Mutating a minibinder against a PadR domain

The target was the transcription regulator PadR N-terminal domain-containing protein.

Target sequence: MGNSKLYRGSLHTIILKLLEEHGKMYGYEITQKVKEITKGELNITEGALYPALHKLEAEELLDVEIAKVENRLRKYYKLTEKGSIETESKLKELEEYIRNMHTLVNAKWSI

Starting binder: MKSSSYESLSKRFEKLIEALEELAERYKRRAERGDEEAARLLEIAREEREQFRKLMALFAALSSN

Folding the sequences together gives this model.
């Protein structure tokens, strides 16, 4: 399944972009949207998702809103103003990560 | 602004994916000559390429029109 270490390195950025694009979402919606967008090729596990959400909340990049859906209380996550501003910074960090990986791959070509 | 960030990220993904394809091709040629370590490295390179391809597709979709 799509549980590679690679998506974990980009997971915070994925969450921020999803919330920026779609507004508030609860955790299950986040996993389902990624699955829909990637046609089942990339799946975020709950074990990876919820620690990431907790960390982003602790960094004040997202807030929690409690709402009632079908007689259940559900936690919705949404970007704070800080989170909206920081999304570009996180994209640049991801870009640098990819650039660094490219450098490492090129280094392996020199035998 | 937003569009510019996605174009740069997409370009970085494309370069990395291309580099992994070239690395896999080198390992494939060594594996064809009986290098068992290269055969293992080939499978790793192909797997990494596929994971980066999946992430690139996701971020391309997230940079919607």
């Amino acid at each position: 399944m799509g549980n590679s270490k690679l998506y974990r390195g980009s997971l915070h950025t994925i969450i921020l972009k999803l919330l920026e694009e779609h507004g508030k979402m609860y955790g299950y919606e986040i996993t389902q949207k990624v699955k829909e967008i990637t046609k089942g090729e990339l799946n975020i596990t709950e074990g990876a998702l919820y620690p990431a959400l907790h960390k982003l909340e602790a960094e004040e990049l997202l807030d929690v809103e409690i709402a009632k859906v079908e007689n259940r209380l559900r936690k919705y996550y949404k970007l704070t103003e800080k989170g909206s501003i920081e999304t570009e910074s996180k994209l640049k960090e991801l870009e640098e990560y990819i650039r660094n990986m490219h450098t490492l791959v090129n280094a392996k070509w020199s035998i | 602004m937003k569009s510019s960030s996605y174009e740069s990220l997409s370009k970085r993904f494309e370069k990395l994916i291309e580099a992994l394809e070239e690395l896999a091709e080198r390992y494939k040629r060594r594996a064809e000559r009986g290098d068992e370590e290269a055969a293992r490295l080939l499978e790793i390179a192909r797997e990494e390429r596929e994971q980066f391809r999946k992430l690139m597709a996701l971020f391309a979709a997230l940079s919607s029109n």

Every structure and binding outcome here came from prediction, and none was measured.

The first candidate carried the binder mutation E50D, and its predicted effect on binding was neutral. Position 50 sat in the binder's second helix, where neither glutamate nor the shorter aspartate made lasting contact with the target. The starting design remained the parent, the best design so far and the base for the next mutation.

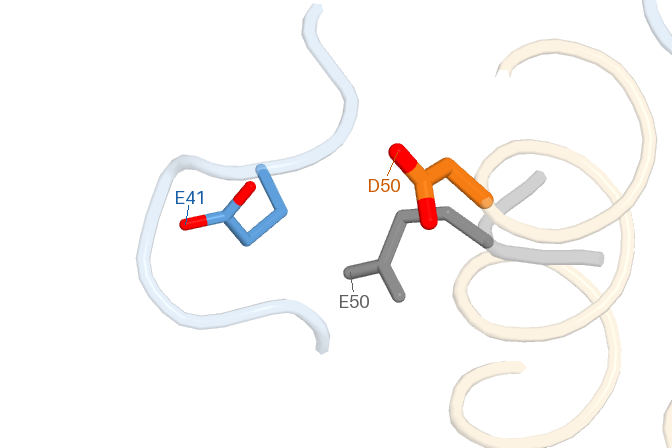
E50D near target E41, with the old side chain in gray, the new one in orange and the target in blue. The close-ups each come from a single predicted structure, whose polar contacts are dashed; the text counts only contacts that most of the models share.

Taken alone, F52R was predicted to bind far less tightly than the parent. F52, also in the second helix, had rested against target L6, I98 and M101. With arginine there, the binder could not be placed with confidence. A charged group was probably a poor substitute for an aromatic ring on such a greasy patch, and the mutation was dropped.

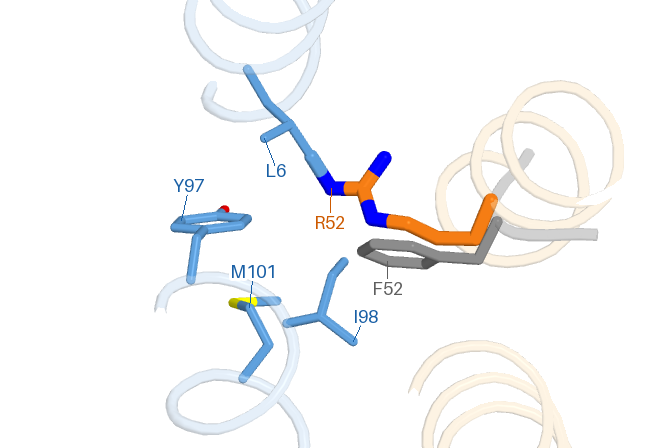
F52R with target L6, Y97, I98 and M101.

The L62I candidate was expected to bind more strongly than the parent. Near the end of the second helix, leucine had lain against target K17 and L18. Isoleucine kept both and added target E21 and I37. Binder F52 also reached target Y97 and binder A61 met target I37, although binder K54 lost its hydrogen bond to the backbone of target E41. Isoleucine is just as hydrophobic as leucine but branches closer to the backbone, a shape that seemed to suit this site. This became the parent.

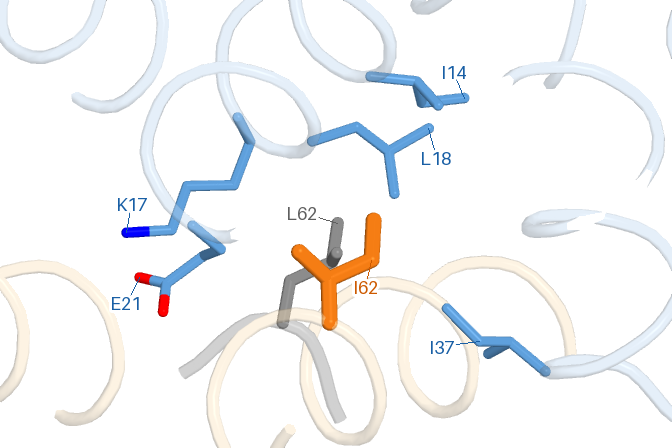
L62I with target I14, K17, L18, E21 and I37.

Next came R12K+K15M+L23H, all in the first helix, and predicted binding declined. K12 stayed against target E95, I98 and R99, shedding both arginine's salt bridge to E95 and its like-charge encounter with R99. M15 touched target H102 as lysine had. H23 kept leucine's contacts with target V105 and W109 and added a hydrogen bond to the V105 backbone, while binder I62 lost target E21. The decline could not be pinned on any one mutation, and the parent stayed.

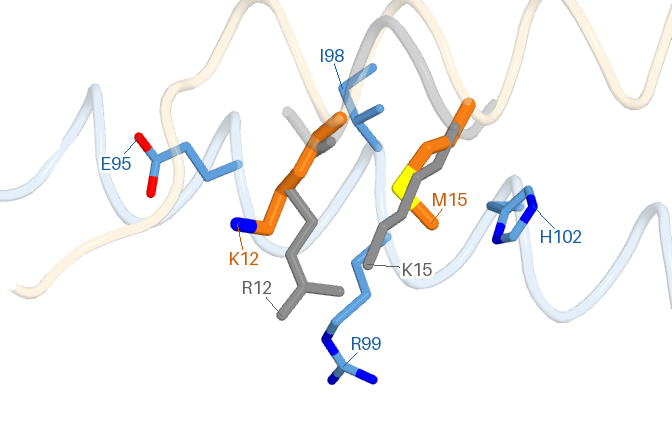
R12K and K15M with target E95, I98, R99 and H102.

The computed effect of M1K+F52V+I62Q was a large reduction in binding. M1, in the binder's opening loop, had only grazed target E88, and K1 found no regular partner. V52 just brushed target L6, where phenylalanine had covered L6, Y97 and I98. Q62 hydrogen-bonded to target E21 but gave up K17, L18 and I37. Binder Y6 gained contacts with target K17, E20 and L91, but these apparently could not offset the loss of nonpolar packing at 52 and 62. The candidate was discarded.

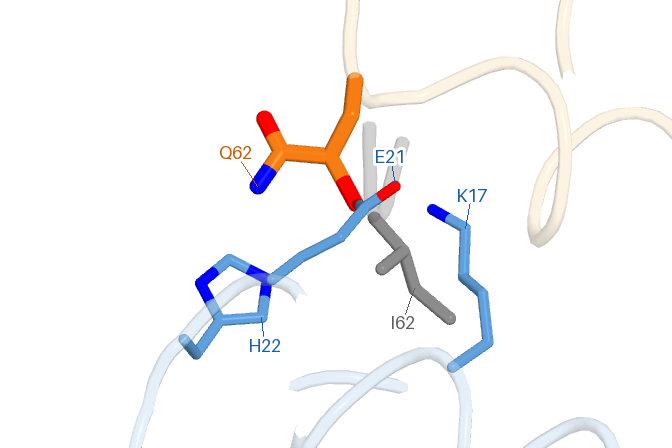
I62Q with target K17, E21 and H22, the old binder laid onto the new pose.

On its own, A61G was predicted to bind more tightly than the parent. Alanine in the second helix had leaned on target I37, which glycine hardly reached, and binder L58 gained contact with target V34. Glycine usually costs a helix some stability, but removing the methyl group may have let the neighboring leucine settle further into the target. A61G joined L62I in the parent.

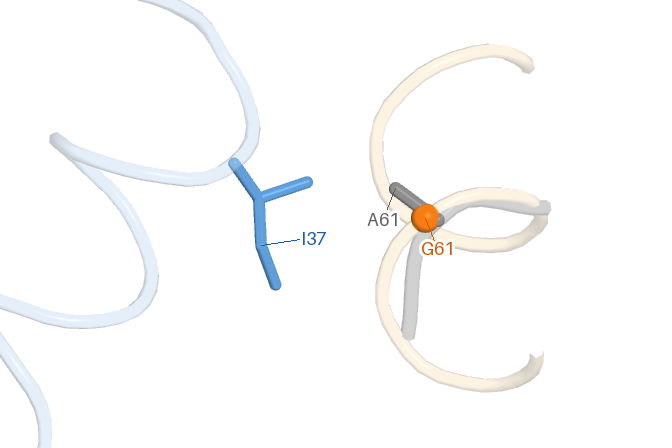
A61G beside target I37.

Y6H+R12P+K15E was expected to show stronger binding than the parent. In the opening loop, H6 gave up tyrosine's packing and hydrogen bond with target K17. P12 still met target E95 and I98, without the salt bridge to E95 or the positive charge beside R99. E15 made only glancing contact with target H102, and binder S8 lost its hydrogen bond to target E95.

These mostly lost contacts did not explain the gain. Proline is often tolerated near the start of a helix, and relief of repulsion from target R99 might have helped, though the earlier candidate containing R12K had that relief too and fared worse. No mutation could be credited individually, and all three passed into the parent.

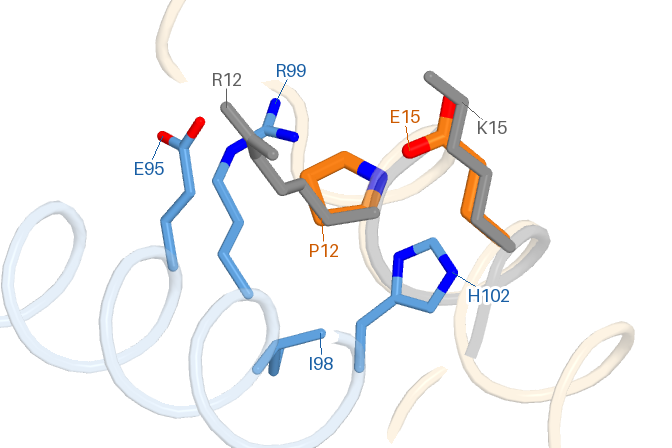
R12P and K15E with target E95, I98, R99 and H102.

The binder then received E7R+L20I+Q51M, with no real change in predicted binding. Loop residue E7 had been free of the target, whereas R7 formed salt bridges with target E88 and E95 and lay along L91 and K92. I20 touched target V105 as leucine had, and position 51 traded target S4 for N3 and L42. The backbone of binder S5 gained a hydrogen bond to target K17, but binder L55 lost target S10 and binder F59 lost target K17. Gains and losses may have canceled, and the parent was kept.

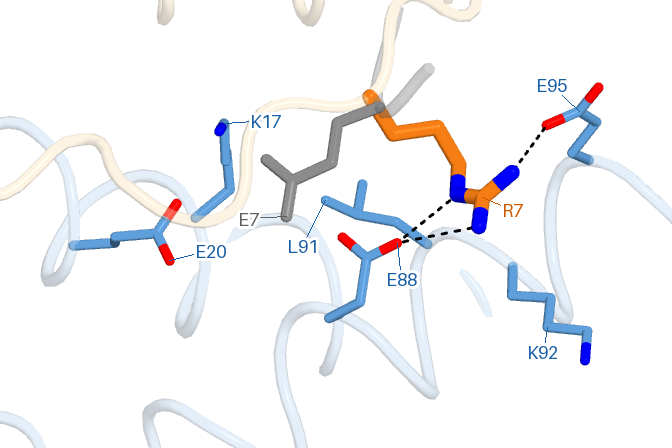
E7R with target K17, E20, E88, L91, K92 and E95.

The modelled effect of E15L+Q51V+R53Y was a reduction in binding. L15 sat more fully against target H102 than glutamate had, and V51 exchanged target S4 for N3 and L6. In the second helix, R53 had formed a salt bridge with target E41, and tyrosine put nothing in its place. That lost charge pair was a plausible cause, though it was not tested separately. The mutations were not retained.

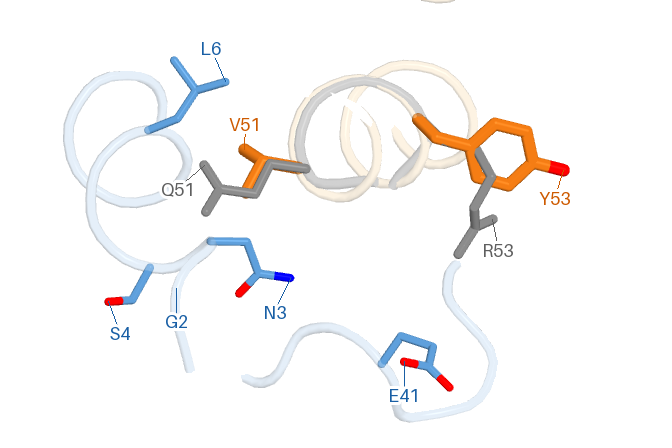
Q51V and R53Y with target G2, N3, S4, L6 and E41.

By itself, E22R was predicted to bind about as tightly as the parent. E22 in the first helix had no persistent partner in that design, and arginine only skimmed target N106. Reversing a charge this far toward the edge seemed to matter little, so the parent stood.

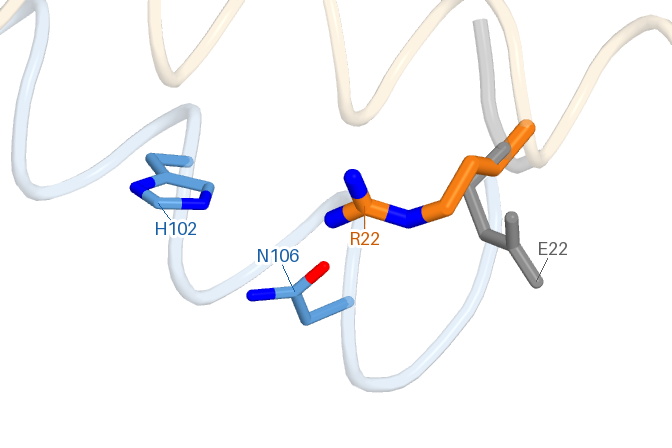
E22R near target H102 and N106.

E15N+R53N+I62F was expected to bind far more weakly than the parent. N15 made fuller contact with target H102, while N53 forfeited the salt bridge to target E41. F62 kept target L18, E21 and I37 but lost K17. Binder F52 gained target I98 and M101, yet binder L23, K54 and L55 came away from target V105, L42 and S10, respectively. The bulky ring may have shifted the binder, but its effect could not be separated from the missing salt bridge. The candidate was set aside.

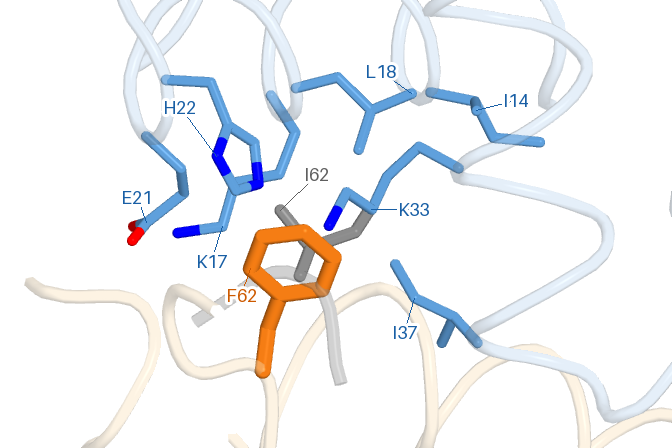
I62F with target I14, K17, L18, E21, H22, K33 and I37.

Another candidate introduced S8R, and predicted binding was essentially unchanged. The loop serine had no regular target contact in the parent. Arginine paired with target E88 and E95 and lay against L91, while binder F52 picked up target M101. As with R7, new salt bridges brought no computed advantage, perhaps because exposed charges are already well satisfied by water and pinning down a loop has a cost. S8R was not adopted.

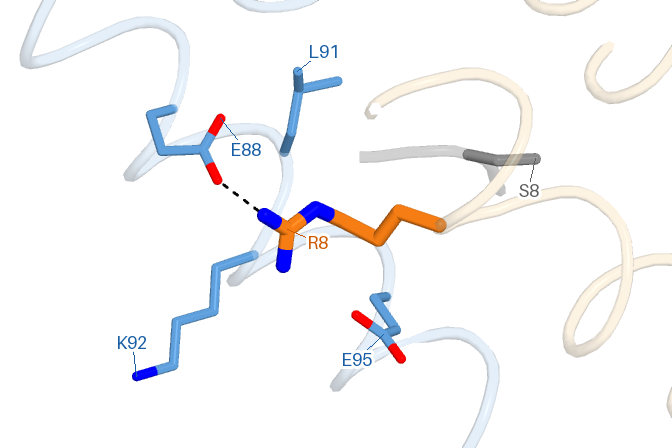
S8R with target E88, L91, K92 and E95.

The predicted effect of R26K was neutral. Arginine in the first helix had just grazed target K108. Lysine hydrogen-bonded to the backbone of target K108 and W109 and rested against W109. These partners lay in a loop near the end of the target chain, where extra contacts may be worth little. The parent kept R26.

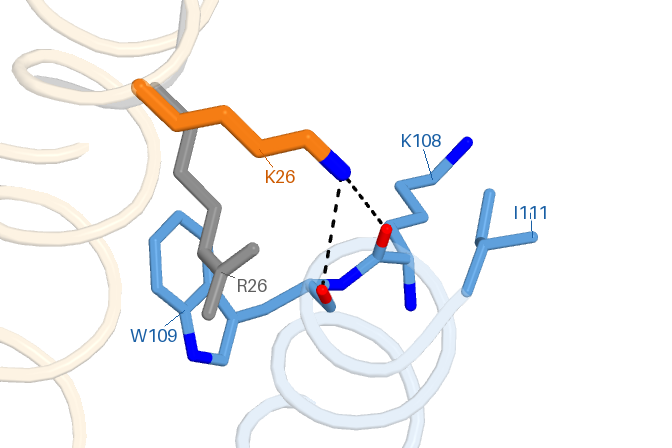
R26K with target K108, W109 and I111.

Taken alone, M1L looked likely, by prediction, to match the parent's binding. Neither residue at the tip of the binder's opening loop engaged the target consistently. Binder Q51 gained a hydrogen bond to target S4 without evident benefit, and the parent was unchanged.

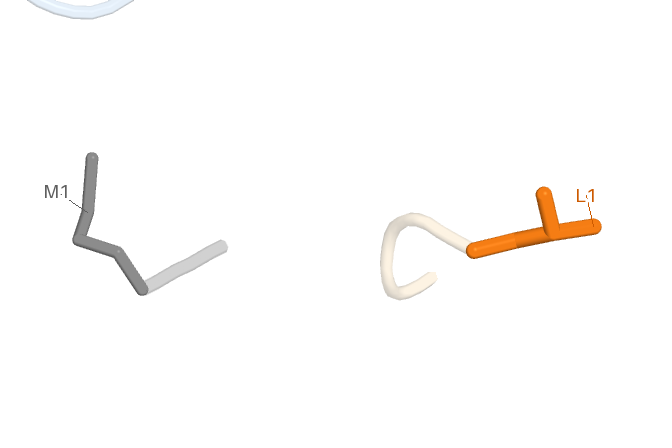
M1L, with the old binder laid onto the new pose and no target residue close enough to draw.

L23K+L55M+L58E was expected to show far weaker binding than the parent, and no reliable placement of the binder emerged. In the parent, L23 had touched target V105, L55 had met target L6 and S10, and L58 had nestled among target I14, V34, I37, T38 and L42. Putting a negative charge into that last, largely hydrophobic pocket was a likely problem, although the other mutations could have contributed. All three were dropped.

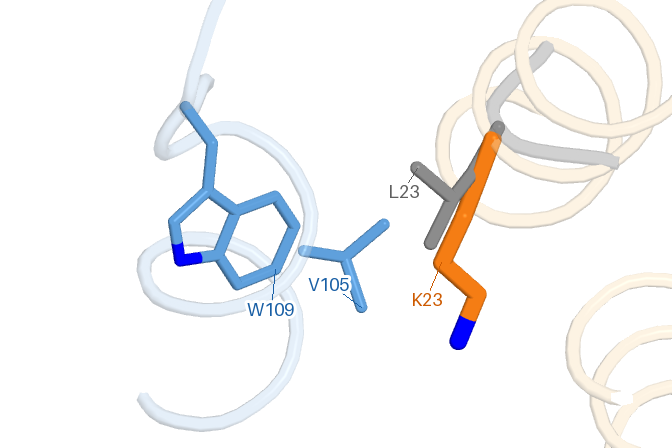
L23K with target V105 and W109, the variant laid onto the parent's pose.

The binder was next given I62T, and predicted binding fell sharply. Threonine hydrogen-bonded to target E21 but lost isoleucine's packing against K17, L18, E21 and I37. Binder L55 and L58 also lost target S10 and L42, respectively. Threonine branches like isoleucine but is smaller and polar, so branching alone appeared insufficient. As in the candidate containing Q62, a hydrogen bond had replaced nonpolar contact and the design had suffered. I62 stayed.

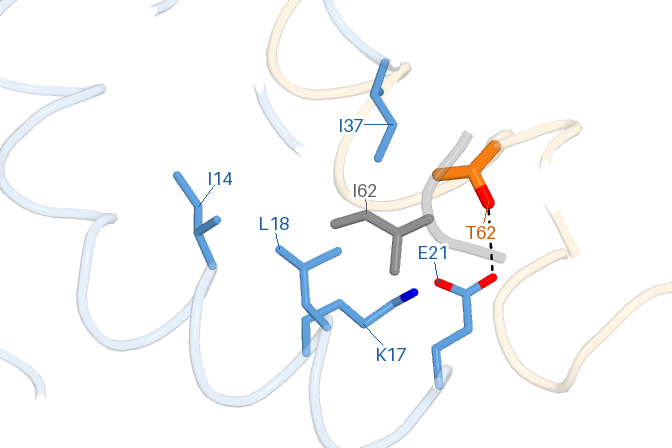
I62T with target I14, K17, L18, E21 and I37.

The computed effect of L55E was a large reduction in binding. Leucine in the second helix had sat against target L6 and S10. Glutamate still touched L6 and formed a hydrogen bond to S10, which looked reasonable on paper. That bond probably could not repay the cost of taking a carboxylate out of water and placing it in the interface. The parent kept its leucine.

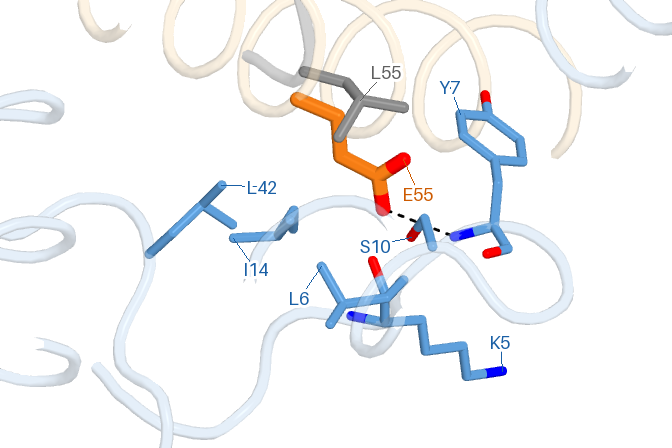
L55E with target K5, L6, Y7, S10, I14 and L42.

On its own, F59L was predicted to bind far less tightly than the parent. The ring of F59, in the second helix, had spanned target T13, I14, K17, L91 and L94, whereas leucine scarcely reached L94. Binder L55 gained target I14 and L94, but that did not rescue the design. Being hydrophobic was apparently not enough at a site that needed the ring's size and shape, and F59 was retained.

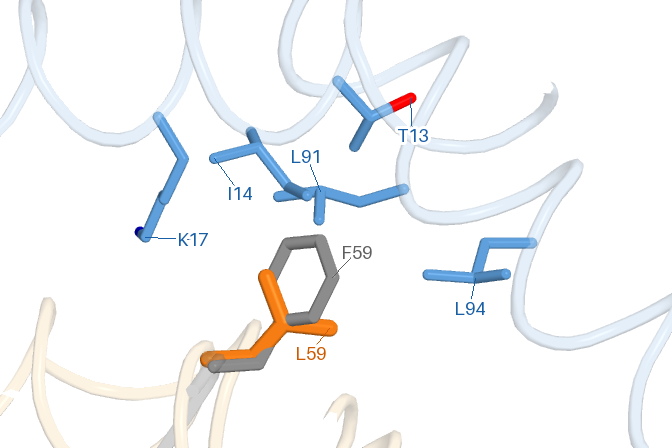
F59L with target T13, I14, K17, L91 and L94.

A19R+R26F+N65H was expected to bind more weakly than the parent. A19 in the first helix had lightly touched target H102, V105 and N106, while arginine lay against H102 and hydrogen-bonded to N106. F26 lost the faint contact with target K108, and H65, at the binder's tail, skimmed target H22 as asparagine had. Binder Q51 gained a hydrogen bond to target S4 and binder F52 reached target M101, but binder L23 lost target V105. These mixed changes offered no clear explanation, and the parent stayed.

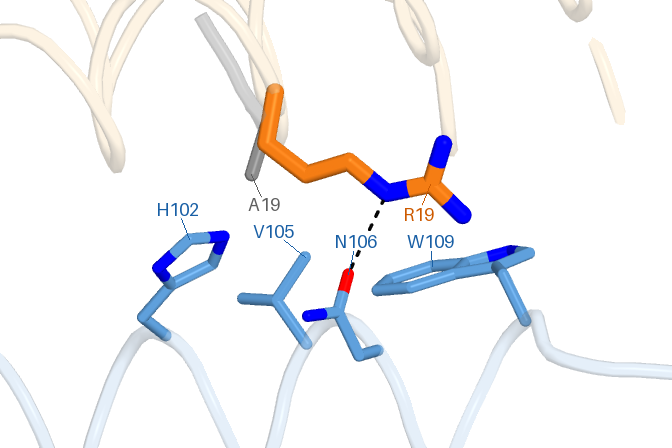
A19R with target H102, V105, N106 and W109.

The best design overall carried Y6H+R12P+K15E+A61G+L62I. It was predicted to bind far better than the starting design, with a confidently modelled interface.

Final binder: MKSSSHESLSKPFEELIEALEELAERYKRRAERGDEEAARLLEIAREEREQFRKLMALFAGISSN

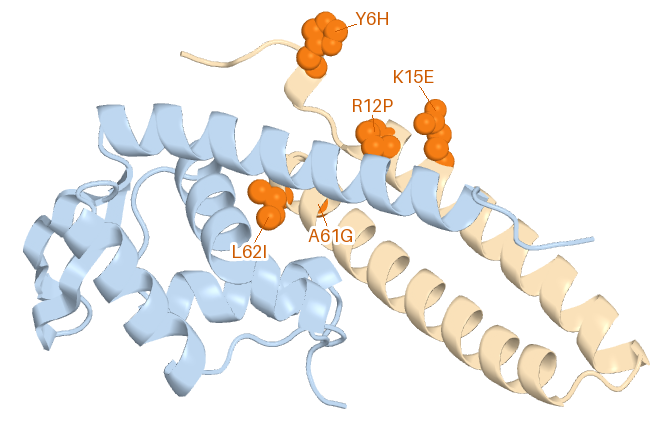
The final complex, with the target in pale blue, the binder in pale orange and the side chains that differ from the start as orange spheres.

For this target, the predictions favored a well-fitted hydrophobic face on the binder's second helix. That meant phenylalanine at 52 against target L6 and Y97, leucine at 55 against target L6 and S10, and phenylalanine at 59 between target I14, L91 and L94. It also meant leucine at 58 in the pocket around target V34, I37 and L42, glycine at 61, and isoleucine at 62 against target K17, L18, E21 and I37. The first helix added nonpolar contacts from L9, P12, F13, L16, L20 and L23 along the target's E95 to V105 stretch, though none of these was tested alone. Binder R53 looked worth keeping opposite target E41, since both combinations that removed it did worse.

The predictions disfavored charges at binder positions 52 and 55, and probably 58, as well as a smaller side chain at 59 or a polar one at 62. Extra salt bridges and hydrogen bonds around the rim brought no computed gain, and at 55 and 62 a new hydrogen bond was a poor trade for a hydrophobic side chain that fitted.